User: How does the starting design, a 63-residue minibinder, sit on Mediator of RNA polymerase II transcription subunit 11 from Saccharomycetaceae?

Target: MQPPYIQERLKSLNDIETQLCSMLQEASQVTFIFGELKRGNESVKPQFENHVKQFYERLDKSTTQLRKEIQLLDENVGTRLLPINVNKKALGQDTEKMEEQLDLLSAILDPSKSK

Starting design: SSKKERIRRTKESADRNIALIKIYFAQLLNSSGADAIMYARLTLKAIDDLRQDVATLVEIAKN

Structure prediction before any mutation:
Amino acid sequence: MQPPYIQERLKSLNDIETQLCSMLQEASQVTFIFGELKRGNESVKPQFENHVKQFYERLDKSTTQLRKEIQLLDENVGTRLLPINVNKKALGQDTEKMEEQLDLLSAILDPSKSK
Amino acid sequence: SSKKERIRRTKESADRNIALIKIYFAQLLNSSGADAIMYARLTLKAIDDLRQDVATLVEIAKN
Repeated sequence: MQPPYIQERLKSLNDIETQLCSMLQEASQVTFIFGELKRGNESVKPQFENHVKQFYERLDKSTTQLRKEIQLLDENVGTRLLPINVNKKALGQDTEKMEEQLDLLSAILDPSKSK
Repeated sequence: SSKKERIRRTKESADRNIALIKIYFAQLLNSSGADAIMYARLTLKAIDDLRQDVATLVEIAKN
């Protein structure tokens, strides 16, 4: 049995696989109907346009989700930490460093130091 | 280390396959005859290659 965090990743990857399978079906339909369109059968144009729309929608959804899942896997390689990074000491130090960077950026954006 | 490198290679492969899907599908829509058949096959292959990238990520996530 996989930990809950990993189960969520596997479910998400499975959803992506399902979307890609649906994209194969949409592309096959586009190819078939495209032949009818090129032969002058305009009655299939709404079907063609719907399959093209569905293909791009599934492509956008699946690739956005896939890139997010790749990022999540990459961020958690070799840590064995919980899905939320709960090292309290590291979080405290990171927060202080981030605040310093934000203060520096604010000073740069403040025109009072501009020549 | 080896797991980090597998993720990197899989990301590069996925990005390449996503780009190919976009290119080939657009070419399919702008083509006819034998070219349309060729771009349709290339689109389907790129999608299938991306599915293989997903399967690799499943194996990485399990281990």

Reply: Every structure and outcome here is computed, and none is measured. The binder lays two helices along a largely hydrophobic, helical face of the target.

On the binder's first helix, I7 rests against target L73, D74 and V77, while K4 and D15 form salt bridges with target D74 and R67, respectively. Further along, binder I21, F25 and L29 cover a patch that includes target V30, F48, V52, F55, Y56 and L59.

On the second helix, binder L44, I47, L50, V54 and L57 follow a strip running from target L24 past L20 and L66 to L13. Binder R51 pairs with target E17.

User: Is the binder weaker or stronger with L50A?

Reply: Much weaker, by prediction. Binder L50, on the second helix, nestles against target L20 and L66. With alanine, no reliable bound arrangement emerges. A methyl group probably cannot reach those leucines, leaving a hole in the middle of the interface. The starting design remains the baseline.

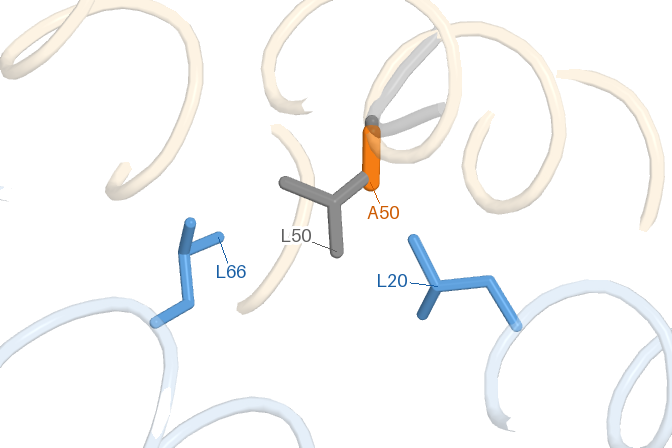
L50A is overlaid on the earlier design's pose near target L20 and L66, with the old side chain gray, the new one orange and target residues blue. In every panel, a dashed line is a polar contact in that particular model; a bond that most other predictions lack is treated as absent in the text.

User: Would swapping the baseline for the L44V variant improve our hit?

Reply: Yes, it is a predicted improvement. Binder L44, on the second helix, touches target L24, and valine does too. The shorter hydrophobic side chain may fit more comfortably, though the contacts alone don't explain the gain. L44V joins the baseline.

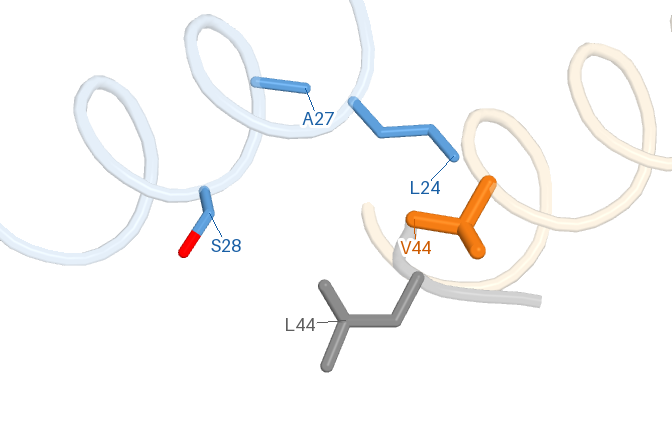
L44V is shown with target L24, A27 and S28.

User: Does Q52A improve, impair or maintain binding?

Reply: It is predicted to improve binding. Neither glutamine nor alanine at this second-helix position keeps up a contact with the target. Far away, binder K4 picks up packing against target V77. Alanine favors helices, so the benefit may come indirectly from a steadier binder. The baseline is now L44V/Q52A.

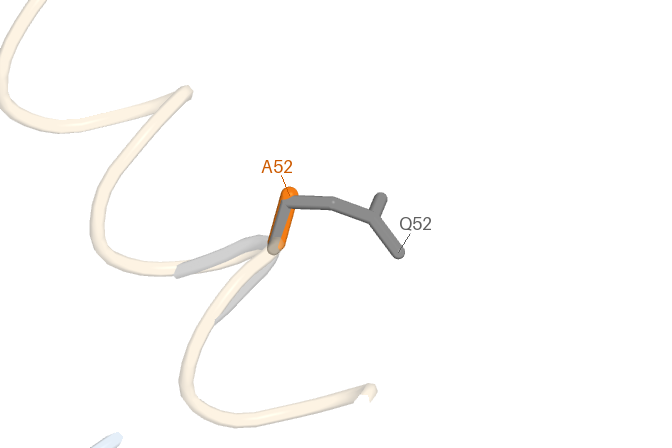
Q52A is shown with no target residue close enough to draw.

User: Will the target be bound less tightly after L57F?

Reply: Yes, far less tightly, according to the prediction. Binder L57, on the second helix, fits among target L13, I70 and L73, whereas the phenylalanine variant cannot be placed with confidence. The ring is hydrophobic too, but is presumably too bulky or rigid for that space. The baseline keeps leucine.

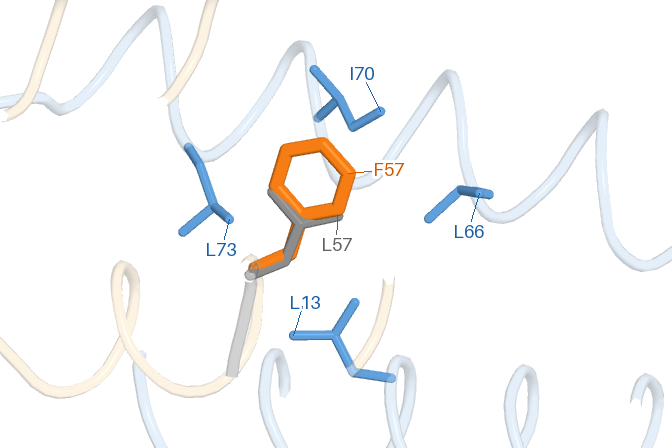
L57F is overlaid on the earlier pose beside target L13, L66, I70 and L73.

User: Does K4Y strengthen binding?

Reply: No, predicted binding gets much weaker. Binder K4, early in the first helix, forms a salt bridge with target D74, hydrogen bonds to its backbone and leans on target V77. Tyrosine only grazes those residues, although binder I7 gains contact with V77. Losing the positive charge opposite the aspartate is the likely cost, and the edit is dropped.

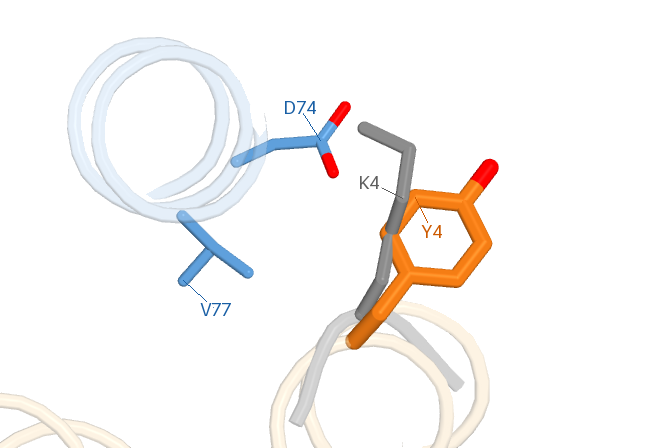
K4Y is shown with target D74 and V77.

User: How does F25L rate: helps, hurts or neutral?

Reply: It hurts predicted binding badly. Binder F25, on the first helix, sits among target V30, V52, F55 and Y56. With leucine, the binder finds no dependable placement. A broad, flat ring probably fills this partly aromatic pocket in a way leucine cannot. F25 stays.

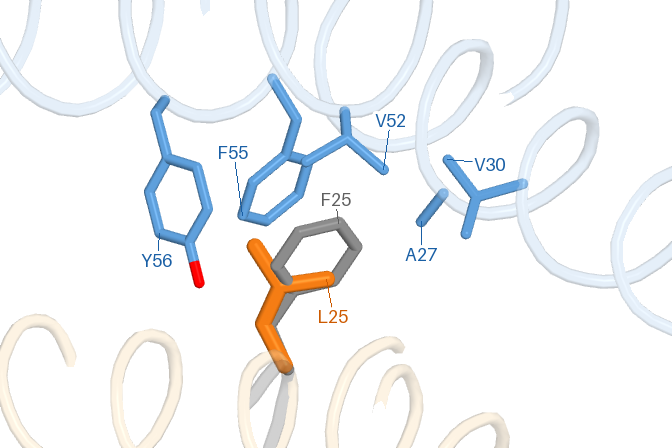
F25L is overlaid on the earlier pose among target V30, V52, F55 and Y56.

User: Weaker or stronger with A14M?

Reply: Much weaker in the prediction. Binder A14, on the first helix, only brushes target L66 and I70. Methionine presses against both and against target R67, and binder L57 gains target L66. However, binder L29 loses target Y56, and binder R51 loses target L24. The longer side chain may prop the binder up, trading distant contacts for local ones. The baseline is unchanged.

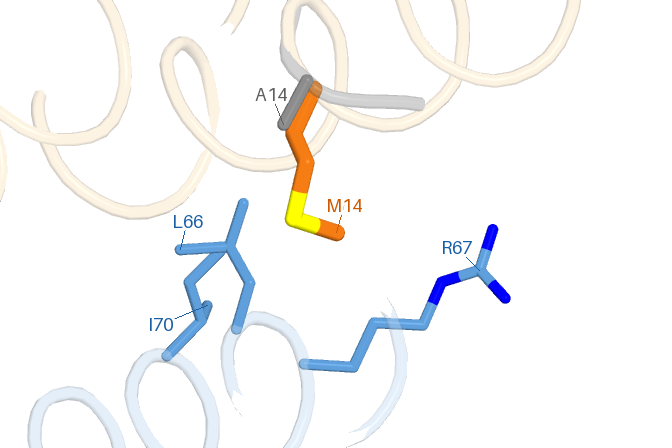
A14M is shown with target L66, R67 and I70.

User: Would the V54Y variant be an improvement on the baseline?

Reply: No, it is a large predicted setback. Binder V54, on the second helix, tucks against target L13 and L66. Tyrosine yields no trustworthy model of the complex, which suggests that this spot has too little room for a large ring. V54 is retained.

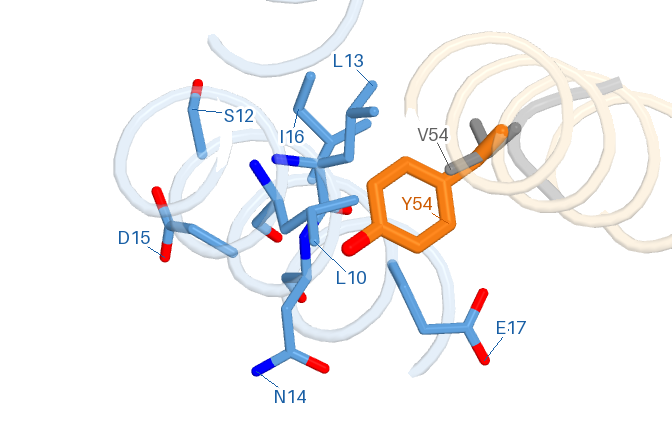
V54Y is overlaid on the earlier pose near target residues including L10, L13, I16 and E17.

User: What is the estimate for A61L: improves, impairs or maintains?

Reply: It is expected to maintain binding. Binder A61, near the end of the second helix, lightly touches target I6, L10 and L73. Leucine makes fuller contact with these and reaches target R9, while binder I7 gains target V77. There seems to be room at this edge, but the added packing brings no clear benefit, so the baseline keeps alanine.

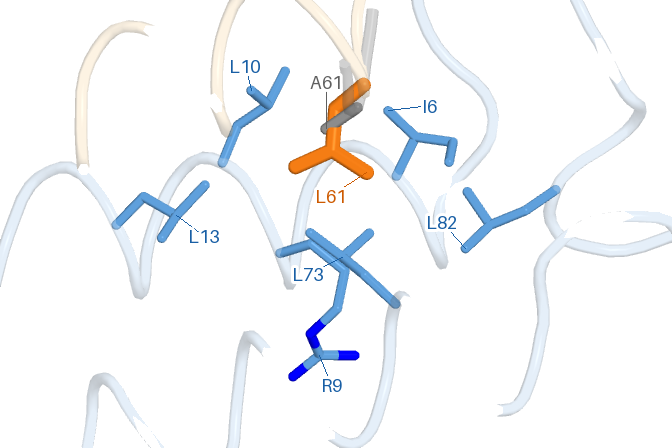
A61L is shown near target I6, R9, L10 and L73, with the old binder overlaid on the new pose.

User: Is the target held less tightly after L28Q?

Reply: No, it is predicted to be held more tightly. Binder L28, on the first helix, only skims target V30, T31 and F34, whereas glutamine hydrogen bonds to T31. Some packing disappears elsewhere: binder L29 with target Y56, binder T43 with target F55, and binder R51 with target L24. Giving the threonine a polar partner appears to outweigh those losses. The baseline becomes L28Q/L44V/Q52A.

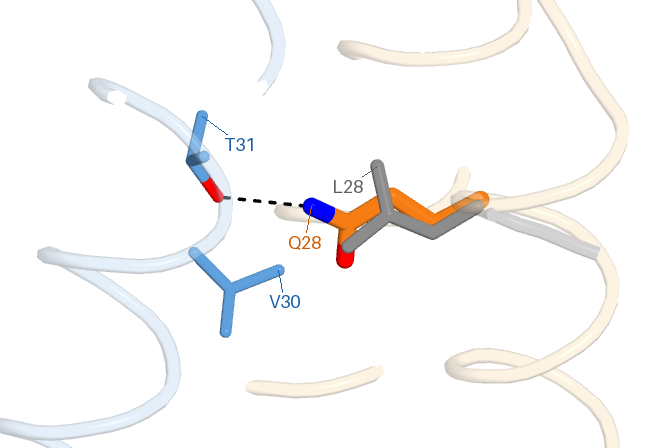
L28Q is shown beside target V30 and T31, with the old binder overlaid on the new pose.

User: Does I21E strengthen the binder's hold?

Reply: No, binding is expected to get much weaker. Binder I21, on the first helix, lies against target F55 and L59, and the glutamate variant has no convincing bound position. Burying a negative charge against these nonpolar side chains probably strips it of water with nothing in return. The edit is not kept.

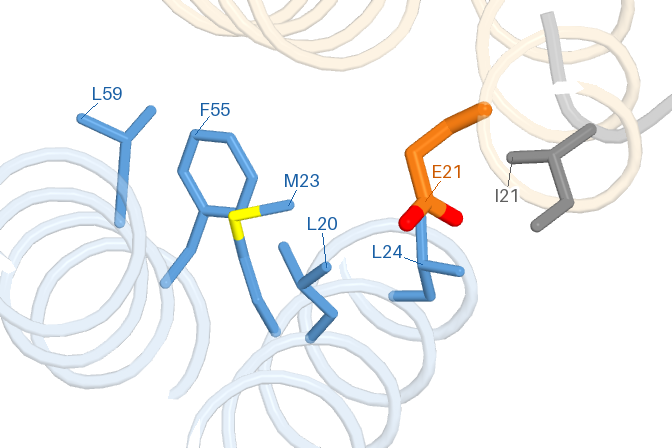
I21E is shown with target L20, M23, L24, F55 and L59.

User: Does V54M help, hurt or make no difference?

Reply: It hurts severely in the prediction. Valine's fit against target L13 and L66 gives way to a complex too uncertain to interpret. Methionine is flexible and nonpolar, yet it fares poorly just as tyrosine does, pointing to size as the likely limit at binder position 54. The baseline keeps valine.

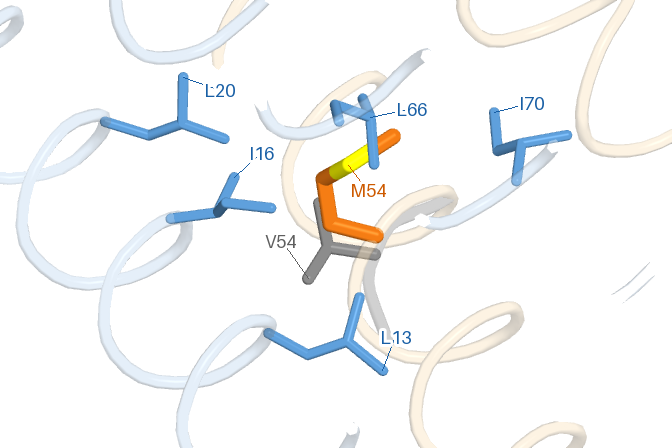
V54M is overlaid on the earlier pose near target L13, I16, L20, L66 and I70.

User: Is the Q27K variant weaker or stronger?

Reply: Neither, as predicted binding is about the same. Binder position 27, on the first helix, makes no lasting target contact as glutamine or lysine, so the new charge apparently has no partner there. The edit is not carried forward.

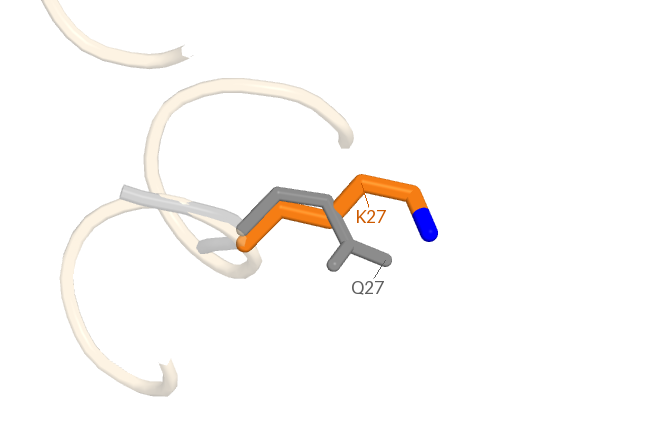
Q27K is shown with no target residue near enough to appear.

User: Would replacing the baseline with the A40G variant improve the hit?

Reply: No, it is predicted to be a lateral change. Alanine and glycine at this second-helix position both make only glancing contact with target T31. Elsewhere, binder A36, T43 and R51 gain packing against target F34, F55 and L24, respectively. Glycine may allow a closer approach at some cost in helix stability. A40 stays.

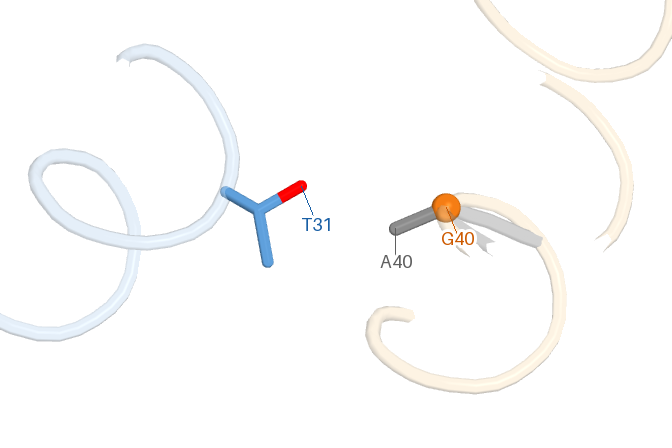
A40G is shown beside target T31, with the old binder overlaid on the new pose.

User: Is F25Y likely to improve, impair or maintain binding?

Reply: It is predicted to impair binding. Tyrosine keeps phenylalanine's contacts with target V30, F55 and Y56 but loses V52. Binder K62 also leaves target L10, while binder I37 meets target L105, S106 and L109. The added hydroxyl may sit awkwardly in this mostly nonpolar pocket and shift the ring. The baseline stands.

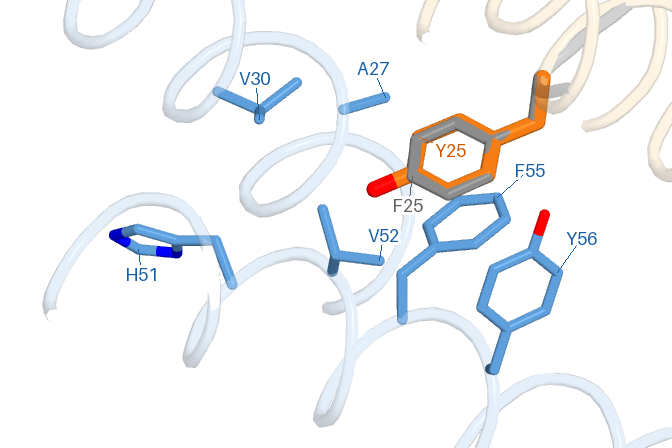
F25Y is shown among target V30, V52, F55 and Y56, with the old binder overlaid on the new pose.

User: With L28Q now in the baseline, will the target be bound less tightly after F25L?

Reply: Yes, less tightly, as modelled. Leucine reaches target F55 and Y56 but lacks the ring's contacts with V30 and V52. Binder R51 gains packing against target L24 and loses it against E17. The penalty is milder than on the earlier baseline, perhaps because binder Q28 helps hold this end in place, but leucine still seems to underfill the pocket. F25 is kept.

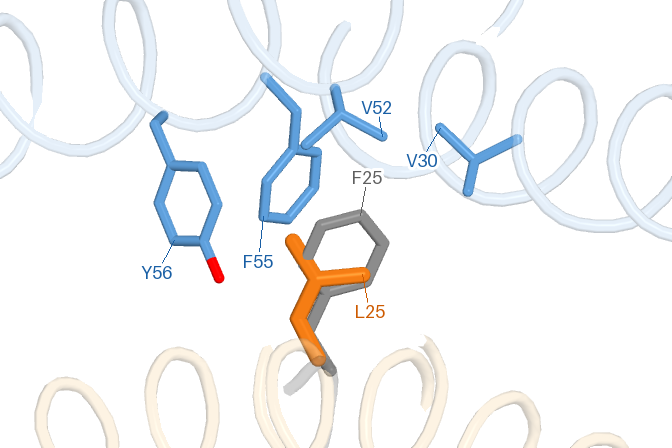
F25L is shown with target V30, V52, F55 and Y56.

User: Does I47R strengthen binding to the target?

Reply: No, computed binding gets weaker. Binder I47, on the second helix, contacts target M23, L24 and F55. Arginine lies along target L20, M23 and L24 and hydrogen bonds to the backbone of L20 and C21, but gives up F55. Binder I21 gains target M23. The new bonds probably don't repay the cost of placing a charge in hydrophobic surroundings. The baseline keeps isoleucine.

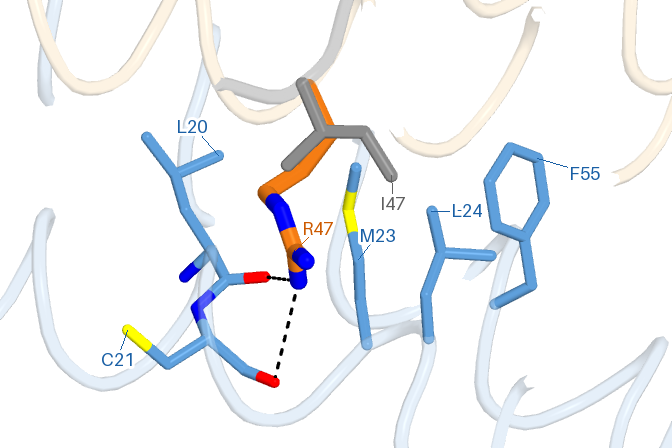
I47R is shown with target L20, C21, M23, L24 and F55.

User: Which design comes out best overall?

Reply: The L28Q/L44V/Q52A variant does. It is predicted to bind far better than the starting design, and its interface is modelled with confidence.

Final design: SSKKERIRRTKESADRNIALIKIYFAQQLNSSGADAIMYARLTVKAIDDLRADVATLVEIAKN

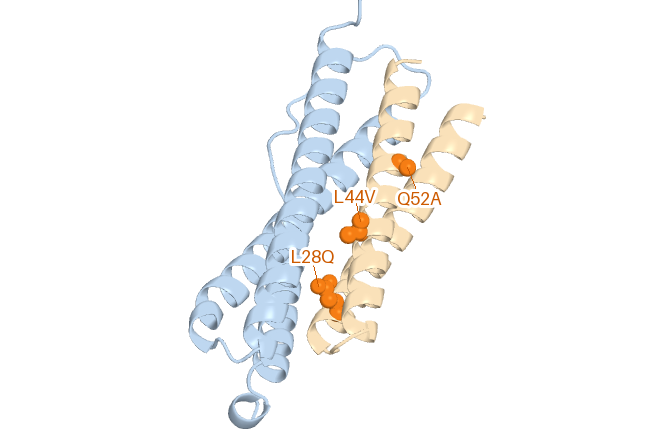
The whole final complex has the target in pale blue and the binder in pale orange, with the side chains changed by L28Q/L44V/Q52A as orange spheres.

User: What does this target want from a binder?

Reply: The predictions favor a closely fitted hydrophobic core. On the binder's first helix, that means a nonpolar I21 against target F55 and L59, and phenylalanine at 25 in preference to leucine or tyrosine. On the second helix, it means valine at 44, isoleucine at 47, leucines at 50 and 57, and a compact valine at 54, all along the target's leucine-rich strip.

Polar side chains are favored where they have a partner, as binder K4 does in target D74 and binder Q28 in target T31. Away from the interface, alanine is preferred to glutamine at binder position 52, while the edits at 27, 40 and 61 make little difference.

The predictions argue against charge at binder positions 21 and 47, extra bulk at 14, 54 and 57, smaller side chains at 25 and 50, and losing the lysine at 4. They reward a side chain that matches the size and polarity of its site more than one that simply adds contacts.